# A nanobody against a Myroides heavy-metal-associated domain

The starting nanobody sits against the strands of a heavy-metal-associated domain-containing protein from Myroides. Structures and binding outcomes here all come from computation, with nothing measured.

Target: MSHDILKVSGNCEMCKSRIEKAAKSIKGVYSANWDVKAKVIHLDFDSKTTSKSNISKAIAKVGHDTELDKASKAAYDNLPSCCLYDR

Starting nanobody: QVQLQESGGGLVQPGGSLRLSCAASGSSFIFYFMGWYRQPPGKQREWVATISLDGNAIYADSVKGRFAISRDNAKNTVYLQMNDLKPEDTAVYYCNARRGGLSSWGQGTQVTVSS

Here is the predicted structure of the unmutated complex.
């Protein structure tokens, strides 16, 4: 089991739910907890099944920039207004 | 329920160095993401650095390249090596242990950077 950390943009608890759901949707992720203040996600995952890079892409796909991947304009624009972080 | 005790704070001149320590007790240290936060005078607590169980570290942009977080699992201790200190680094520094969505905090140690 691997334990890693990734910077993820977002504003609020609604962002937290979306970010964590996206991360957990990836096969091999056991735990994902996004810290609203630090804007980092704590990841526990099976490195033989997935990677921090794959998890990062999944998070970006739902509208949240990471230090590794930027969300498309379309995905970002589809976020609720309270979730439109400065980018 | 992990208990945390910070130490190593003090007064230092700009450009100087300090090493903060945070000793953990009451629970096994190896299961926690460990971090440092700081609260500058009159400001809200802000994140500084985090280190995973596996030793992967990540830093706030304001301290990247100057600060290094490390952990010694045998001693149940996390460290923050602070180099090239600036007046804006003046703050109370807090140790944080996180497991799942739950956090434990230390009491804080004062770092003052002044000539």

Numbering is sequential along each chain, without an antibody scheme. CDR2 runs along target H3 to K7, while F33 in CDR1 lies over target H3, I5 and H42. Framework W47 covers target A38 and V40, and both framework Y37 and CDR3's R98 engage target D35.

Each round changes the nanobody and compares it with the reference, the best design so far.

## Round 1: F33→V/I51→V/I58→H

F33 rests on target H3, I5 and H42, I51 grazes I5, and I58 contacts I5 and K7. Together the changes strongly disfavor predicted binding. No reliable pose emerges. Lost hydrophobic cover over target I5 is plausible, but no single change can be blamed.

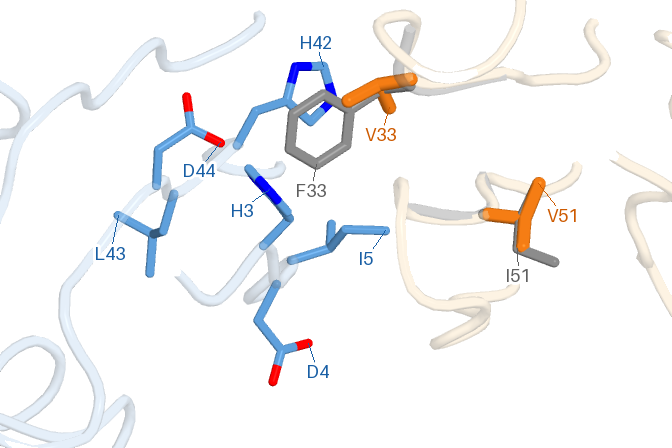
F33→V and I51→V, overlaid on the earlier pose near target H3, I5 and H42, with old side chains gray, new ones orange and target residues blue. The close-ups each come from a single predicted structure, whose polar contacts are dashed; the description keeps to bonds found in a majority of the models.

## Round 2: L53→F

L53 in CDR2 leans on target H3. Against the variant, the reference has a large predicted advantage. The model cannot place the variant convincingly, perhaps because a rigid ring fits poorly where a more flexible chain is tolerated.

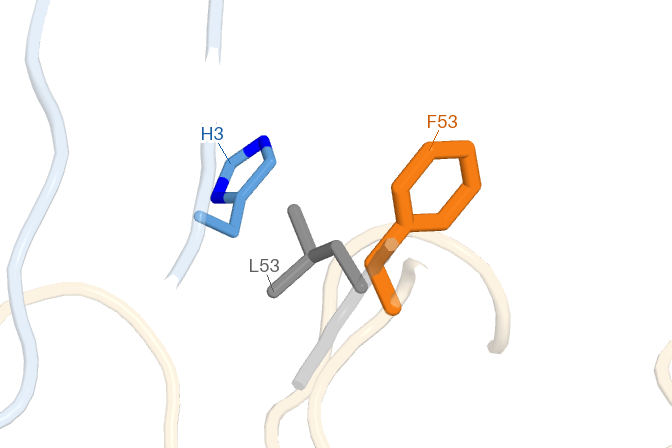
L53→F beside target H3.

## Round 3: F33→Y

This adds a hydroxyl to the ring lying over target H3, I5 and H42. Of the two designs, the variant is the better predicted binder, and it becomes the reference. Y33 gives up target H3, keeps I5 and H42, and hydrogen-bonds to D44 and the L43 backbone. The gain probably comes from anchoring the ring's tip while preserving its packing.

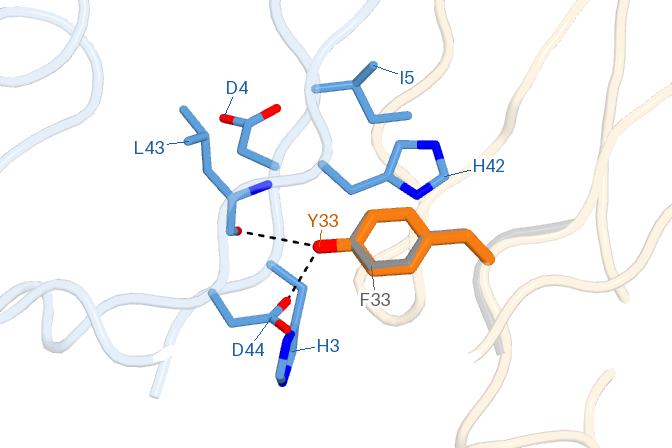
F33→Y among target I5, H42, L43 and D44.

## Round 4: Y33→S

Y33 supplies both a ring against target I5 and H42 and hydrogen bonds to L43 and D44. In the model, serine appears to compromise binding severely. No dependable pose remains. Its hydroxyl presumably cannot reach those partners, and the ring's packing surface is gone.

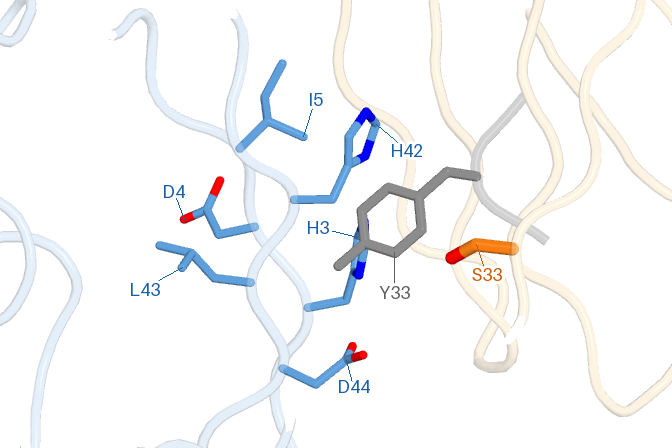
Y33→S near target I5, H42, L43 and D44.

## Round 5: Y33→H/L53→N/Y59→F

Y33 reaches across to target L43 and D44, L53 contacts H3, and Y59's backbone bonds to K7. The changes make the nanobody much less sticky in the prediction. Its placement is uncertain. Histidine's shorter reach and the polar asparagine are both candidate causes.

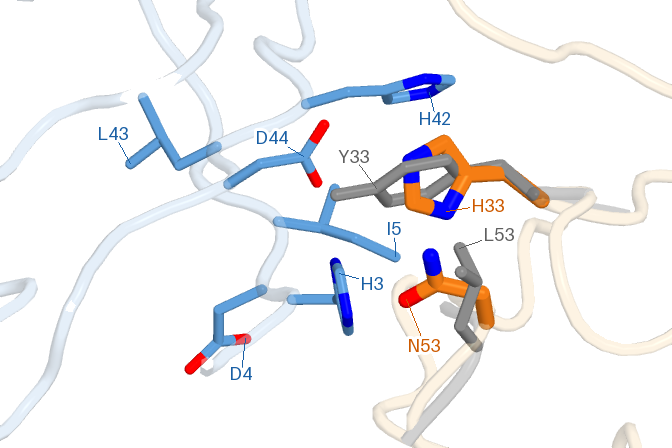
Y33→H and L53→N, overlaid on the earlier pose near target H3, H42 and D44.

## Round 6: S52→Y/L53→I/G101→A

S52 bonds to the target H3 backbone and touches I5, L53 meets H3, and G101 in CDR3 brushes target N33. The combination weighs heavily against predicted binding. It yields no trustworthy pose. Tyrosine may crowd the space where serine approaches the strand, though the other changes could contribute.

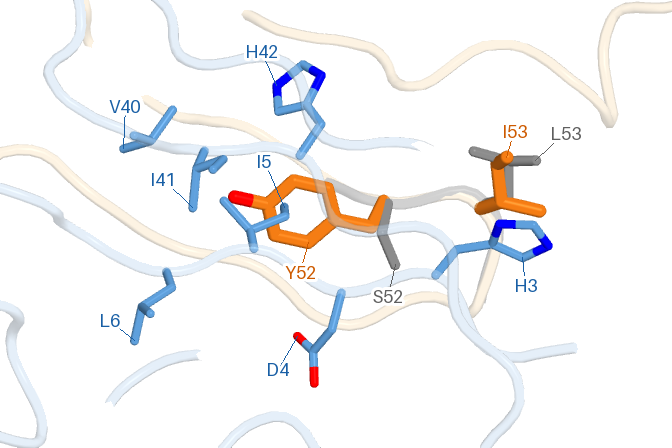
S52→Y and L53→I, overlaid on the earlier pose along target H3 to L6.

## Round 7: R98→F/G101→S

R98 forms a salt bridge with target D35 and lies against H42, while G101 skims target N33. The predicted advantage goes to the variant, which becomes the reference. F98 retains target H42 without the salt bridge, and S101 stays peripheral. An aromatic neighbor may suit that histidine, and an exposed salt bridge can be worth little, but the two changes share the credit.

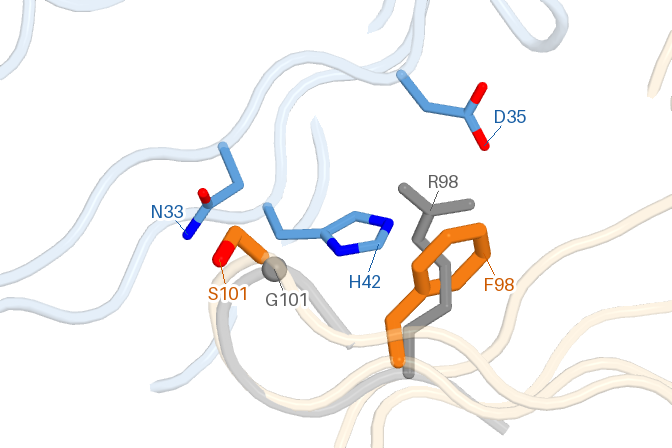
R98→F and G101→S with target N33, D35 and H42.

## Round 8: S28→T/L53→K/I58→L

S28 in CDR1 has no stable partner, L53 contacts target H3, and I58 now spans target I5, L6, K7 and V40. The variant is the better predicted binder, and all three changes carry forward.

K53 keeps target H3 and adds a salt bridge to D44. L58 has the same neighbors as isoleucine, and T28 remains unengaged. Nanobody S52 trades side contact with target H3 for D4, and F98 picks up target D35. The salt bridge is the most obvious explanation, although it is not tested alone.

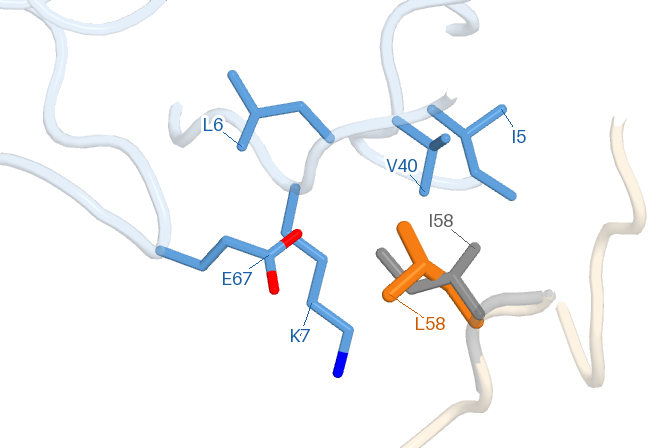
I58→L among target I5, L6, K7 and V40.

## Round 9: F98→I

F98 lies against target D35 and H42. Isoleucine appears to weaken modelled binding. I98 holds target H42 but loses D35, suggesting that a broad ring covers this patch better than a short branched chain.

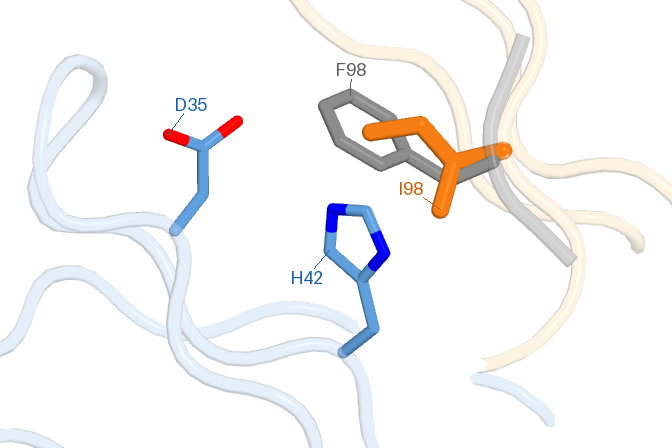
F98→I beside target D35 and H42.

## Round 10: I51→V/N56→Q/L58→F

I51 grazes target I5, N56 bonds to D4 and the H3 backbone, and L58 covers I5 to K7 and V40. The variant is predicted to be far less sticky. No pose is convincing. Larger side chains at 56 and 58 might push CDR2 off the strand, but their effects are not separated.

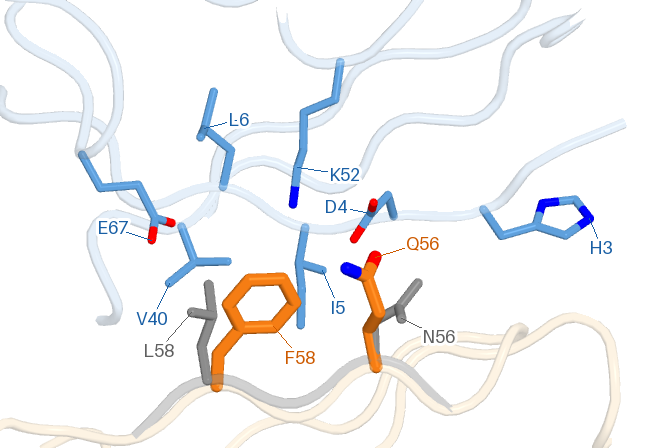
L58→F and N56→Q, overlaid on the earlier pose near target D4, I5 and V40.

## Round 11: L58→A

L58 fills the space among target I5, L6, K7 and V40. Trimming it strongly disfavors predicted binding. A58 only skims target I5. Nanobody S52 also loses target D4, N56 loses its bond to D4, and F98 loses D35. Leucine therefore seems to seat the surrounding interface as well as bury its own patch.

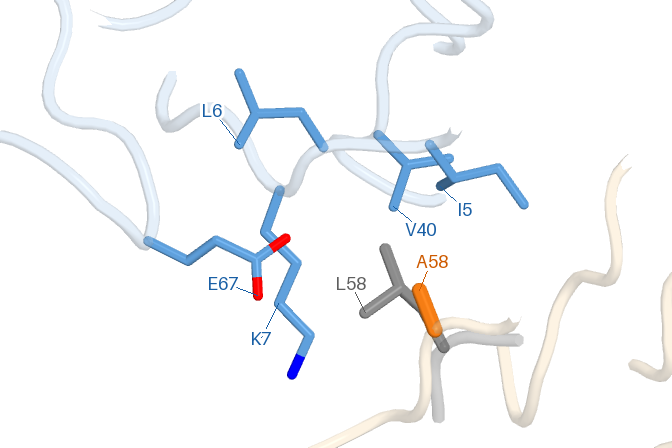
L58→A among target I5, L6, K7 and V40.

## Round 12: T50→Q/A57→M

T50 rests on target I5, which A57 only brushes. The predicted advantage stays with the reference. Q50 leaves target I5, touches V40 and hydrogen-bonds to D35 and H42, while M57 remains marginal. The new bonds may not repay the lost packing and the cost of burying an amide, though methionine could also matter.

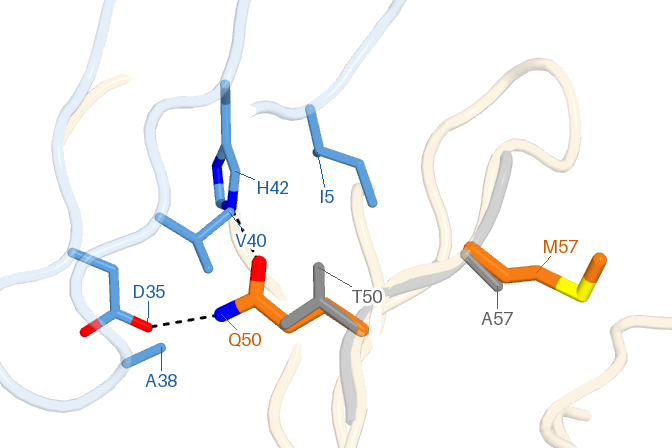
T50→Q and A57→M with target I5, D35, V40 and H42.

## Round 13: T50→I/S52→Y/D54→L

T50 contacts target I5, while S52 and D54 both bond to the H3 backbone. The reference is by far the better predicted binder. The variant has no settled pose, plausibly because two small polar partners of that backbone give way to bulky groups.

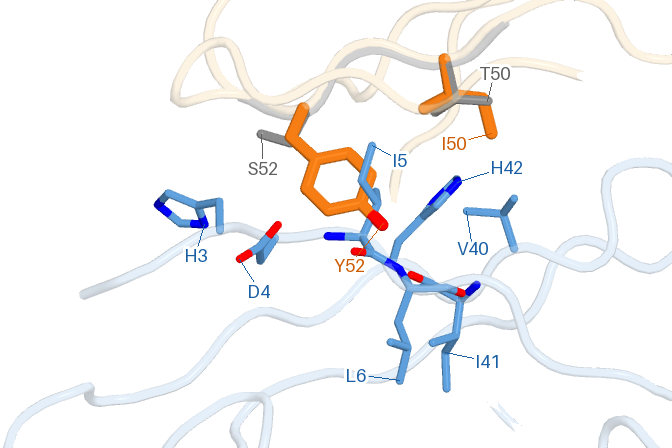
S52→Y and T50→I, overlaid on the earlier pose near target H3, I5 and H42.

## Round 14: T50→I/S52→Y/L58→D

All three original residues touch target I5, with S52 also bonding to the H3 backbone and L58 reaching V40. The changes appear to damage modelled binding badly. Placement is again unreliable. A carboxylate on a largely hydrophobic patch should be costly, and tyrosine remains a suspect.

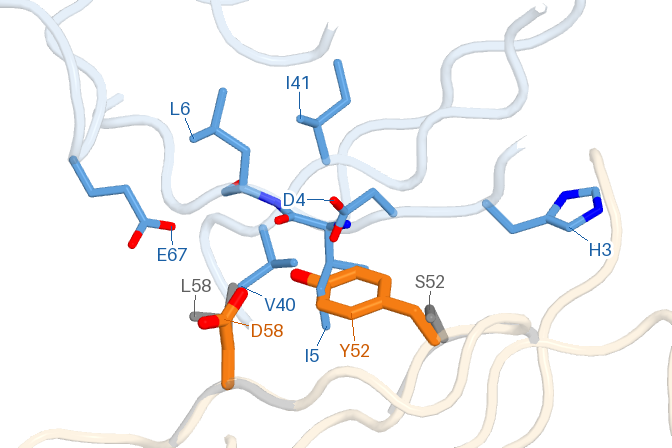
L58→D and S52→Y, overlaid on the earlier pose near target H3, I5 and V40.

## Round 15: Y33→H/Y59→F

Y33 bonds to target D44 and the L43 backbone, and Y59 to K7. This pair leaves the nanobody much less sticky in the prediction. No credible pose results. Since Y59 bonds through its backbone, which phenylalanine retains, histidine at 33 is the likelier cause.

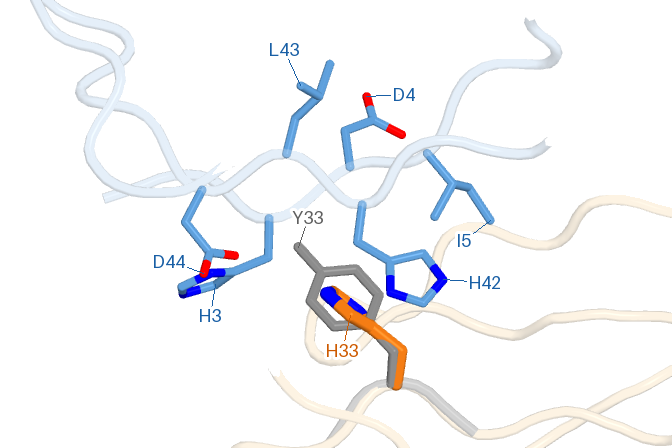
Y33→H, overlaid on the earlier pose near target I5, H42, L43 and D44.

## Round 16: N56→H

N56 lies against target D4 and bonds to it and to the H3 backbone. The change has a roughly neutral influence on predicted binding, so asparagine stays. H56 loses those bonds but rests on target D4 and I5, and the added packing may offset the loss.

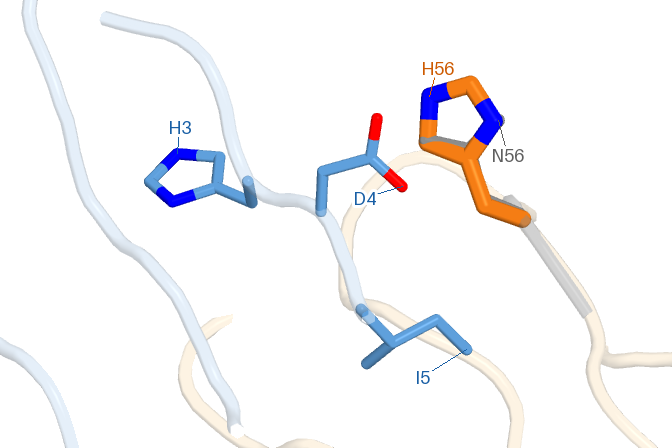
N56→H beside target H3, D4 and I5.

## Round 17: S52→Y/G100→Y

S52 bonds to the target H3 backbone and touches D4 and I5, while G100 skims target N33. The reference holds a large predicted advantage.

The pose shifts, leaving Y52 against target H3 and Y100 without a stable partner. Nanobody Y33 loses target I5, L43 and D44 and bonds to target N33 instead, while nanobody Y32 takes over D44. This fits the idea that tyrosine at 52 crowds the original arrangement, although it is never tried alone.

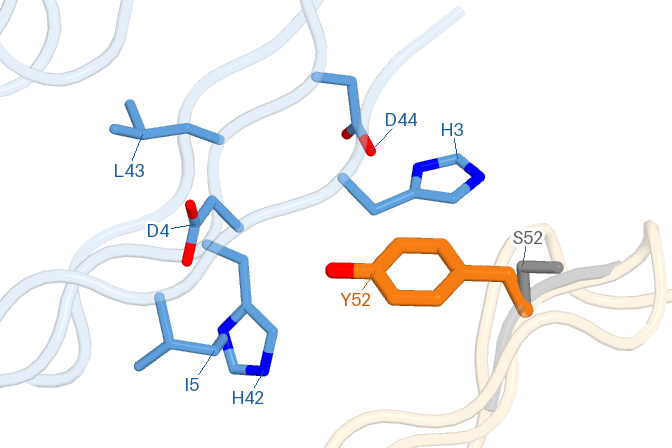
S52→Y near target H3, I5 and D44, with the old nanobody laid onto the new pose.

## Round 18: Y33→L/F98→Y

Y33 and F98 both contact target H42, with Y33 bonding to L43 and D44 and F98 touching D35. The reference is much the better predicted binder. The variant cannot be placed reliably. Leucine lacks both ring and hydroxyl, a likely cost, while the effect of Y98 is unresolved.

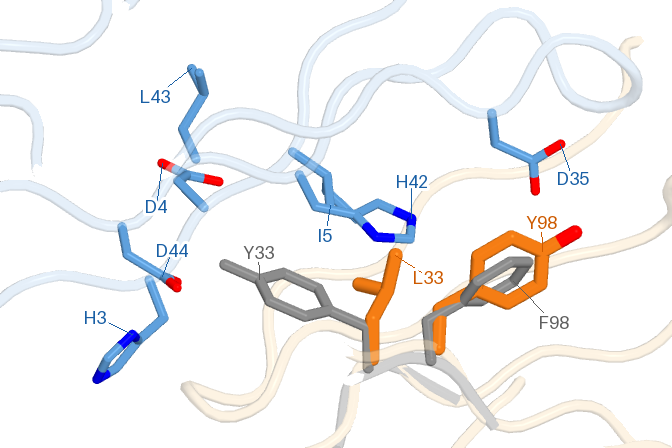
Y33→L and F98→Y, overlaid on the earlier pose near target D35, H42 and D44.

## What this target wants

The best design comes from round 8 and carries S28→T/F33→Y/L53→K/I58→L/R98→F/G101→S. It has a confidently modelled interface and is predicted to bind far better than the start.

Final nanobody: QVQLQESGGGLVQPGGSLRLSCAASGSTFIFYYMGWYRQPPGKQREWVATISKDGNALYADSVKGRFAISRDNAKNTVYLQMNDLKPEDTAVYYCNAFRGSLSSWGQGTQVTVSS

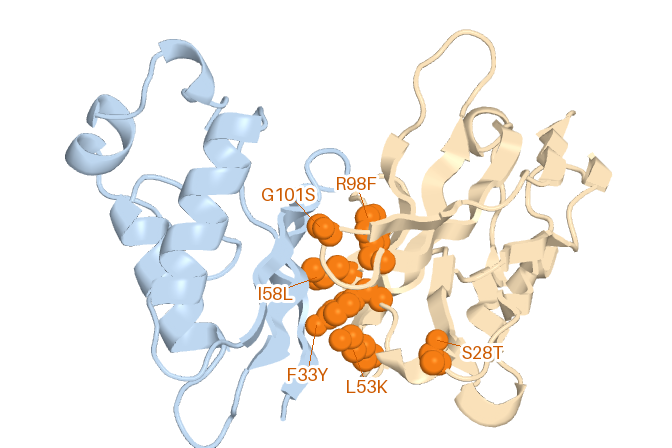
The final complex, with the target pale blue, the nanobody pale orange and side chains that differ from the start as orange spheres.

The predictions favor hydrophobic cover over target I5, V40 and H42, bordered by polar contacts. Nanobody position 33 wants an aromatic ring, preferably tyrosine, which reaches target L43 and D44. Position 58 wants leucine or isoleucine. At 98, phenylalanine does better than isoleucine, and arginine's salt bridge appears dispensable.

Along the target's H3 to I5 stretch, the favored design keeps compact T50, S52 and D54, with K53 reaching target D44 and either asparagine or histidine at 56. Nanobody Y37, W47, the Y59 backbone and D61 also hold the target, but their contributions are not isolated.

The predictions argue most directly against tiny side chains at 33 or 58 and phenylalanine at 53. Tyrosine at 52 and aspartate at 58 also look unfavorable, though that evidence comes only from combined changes.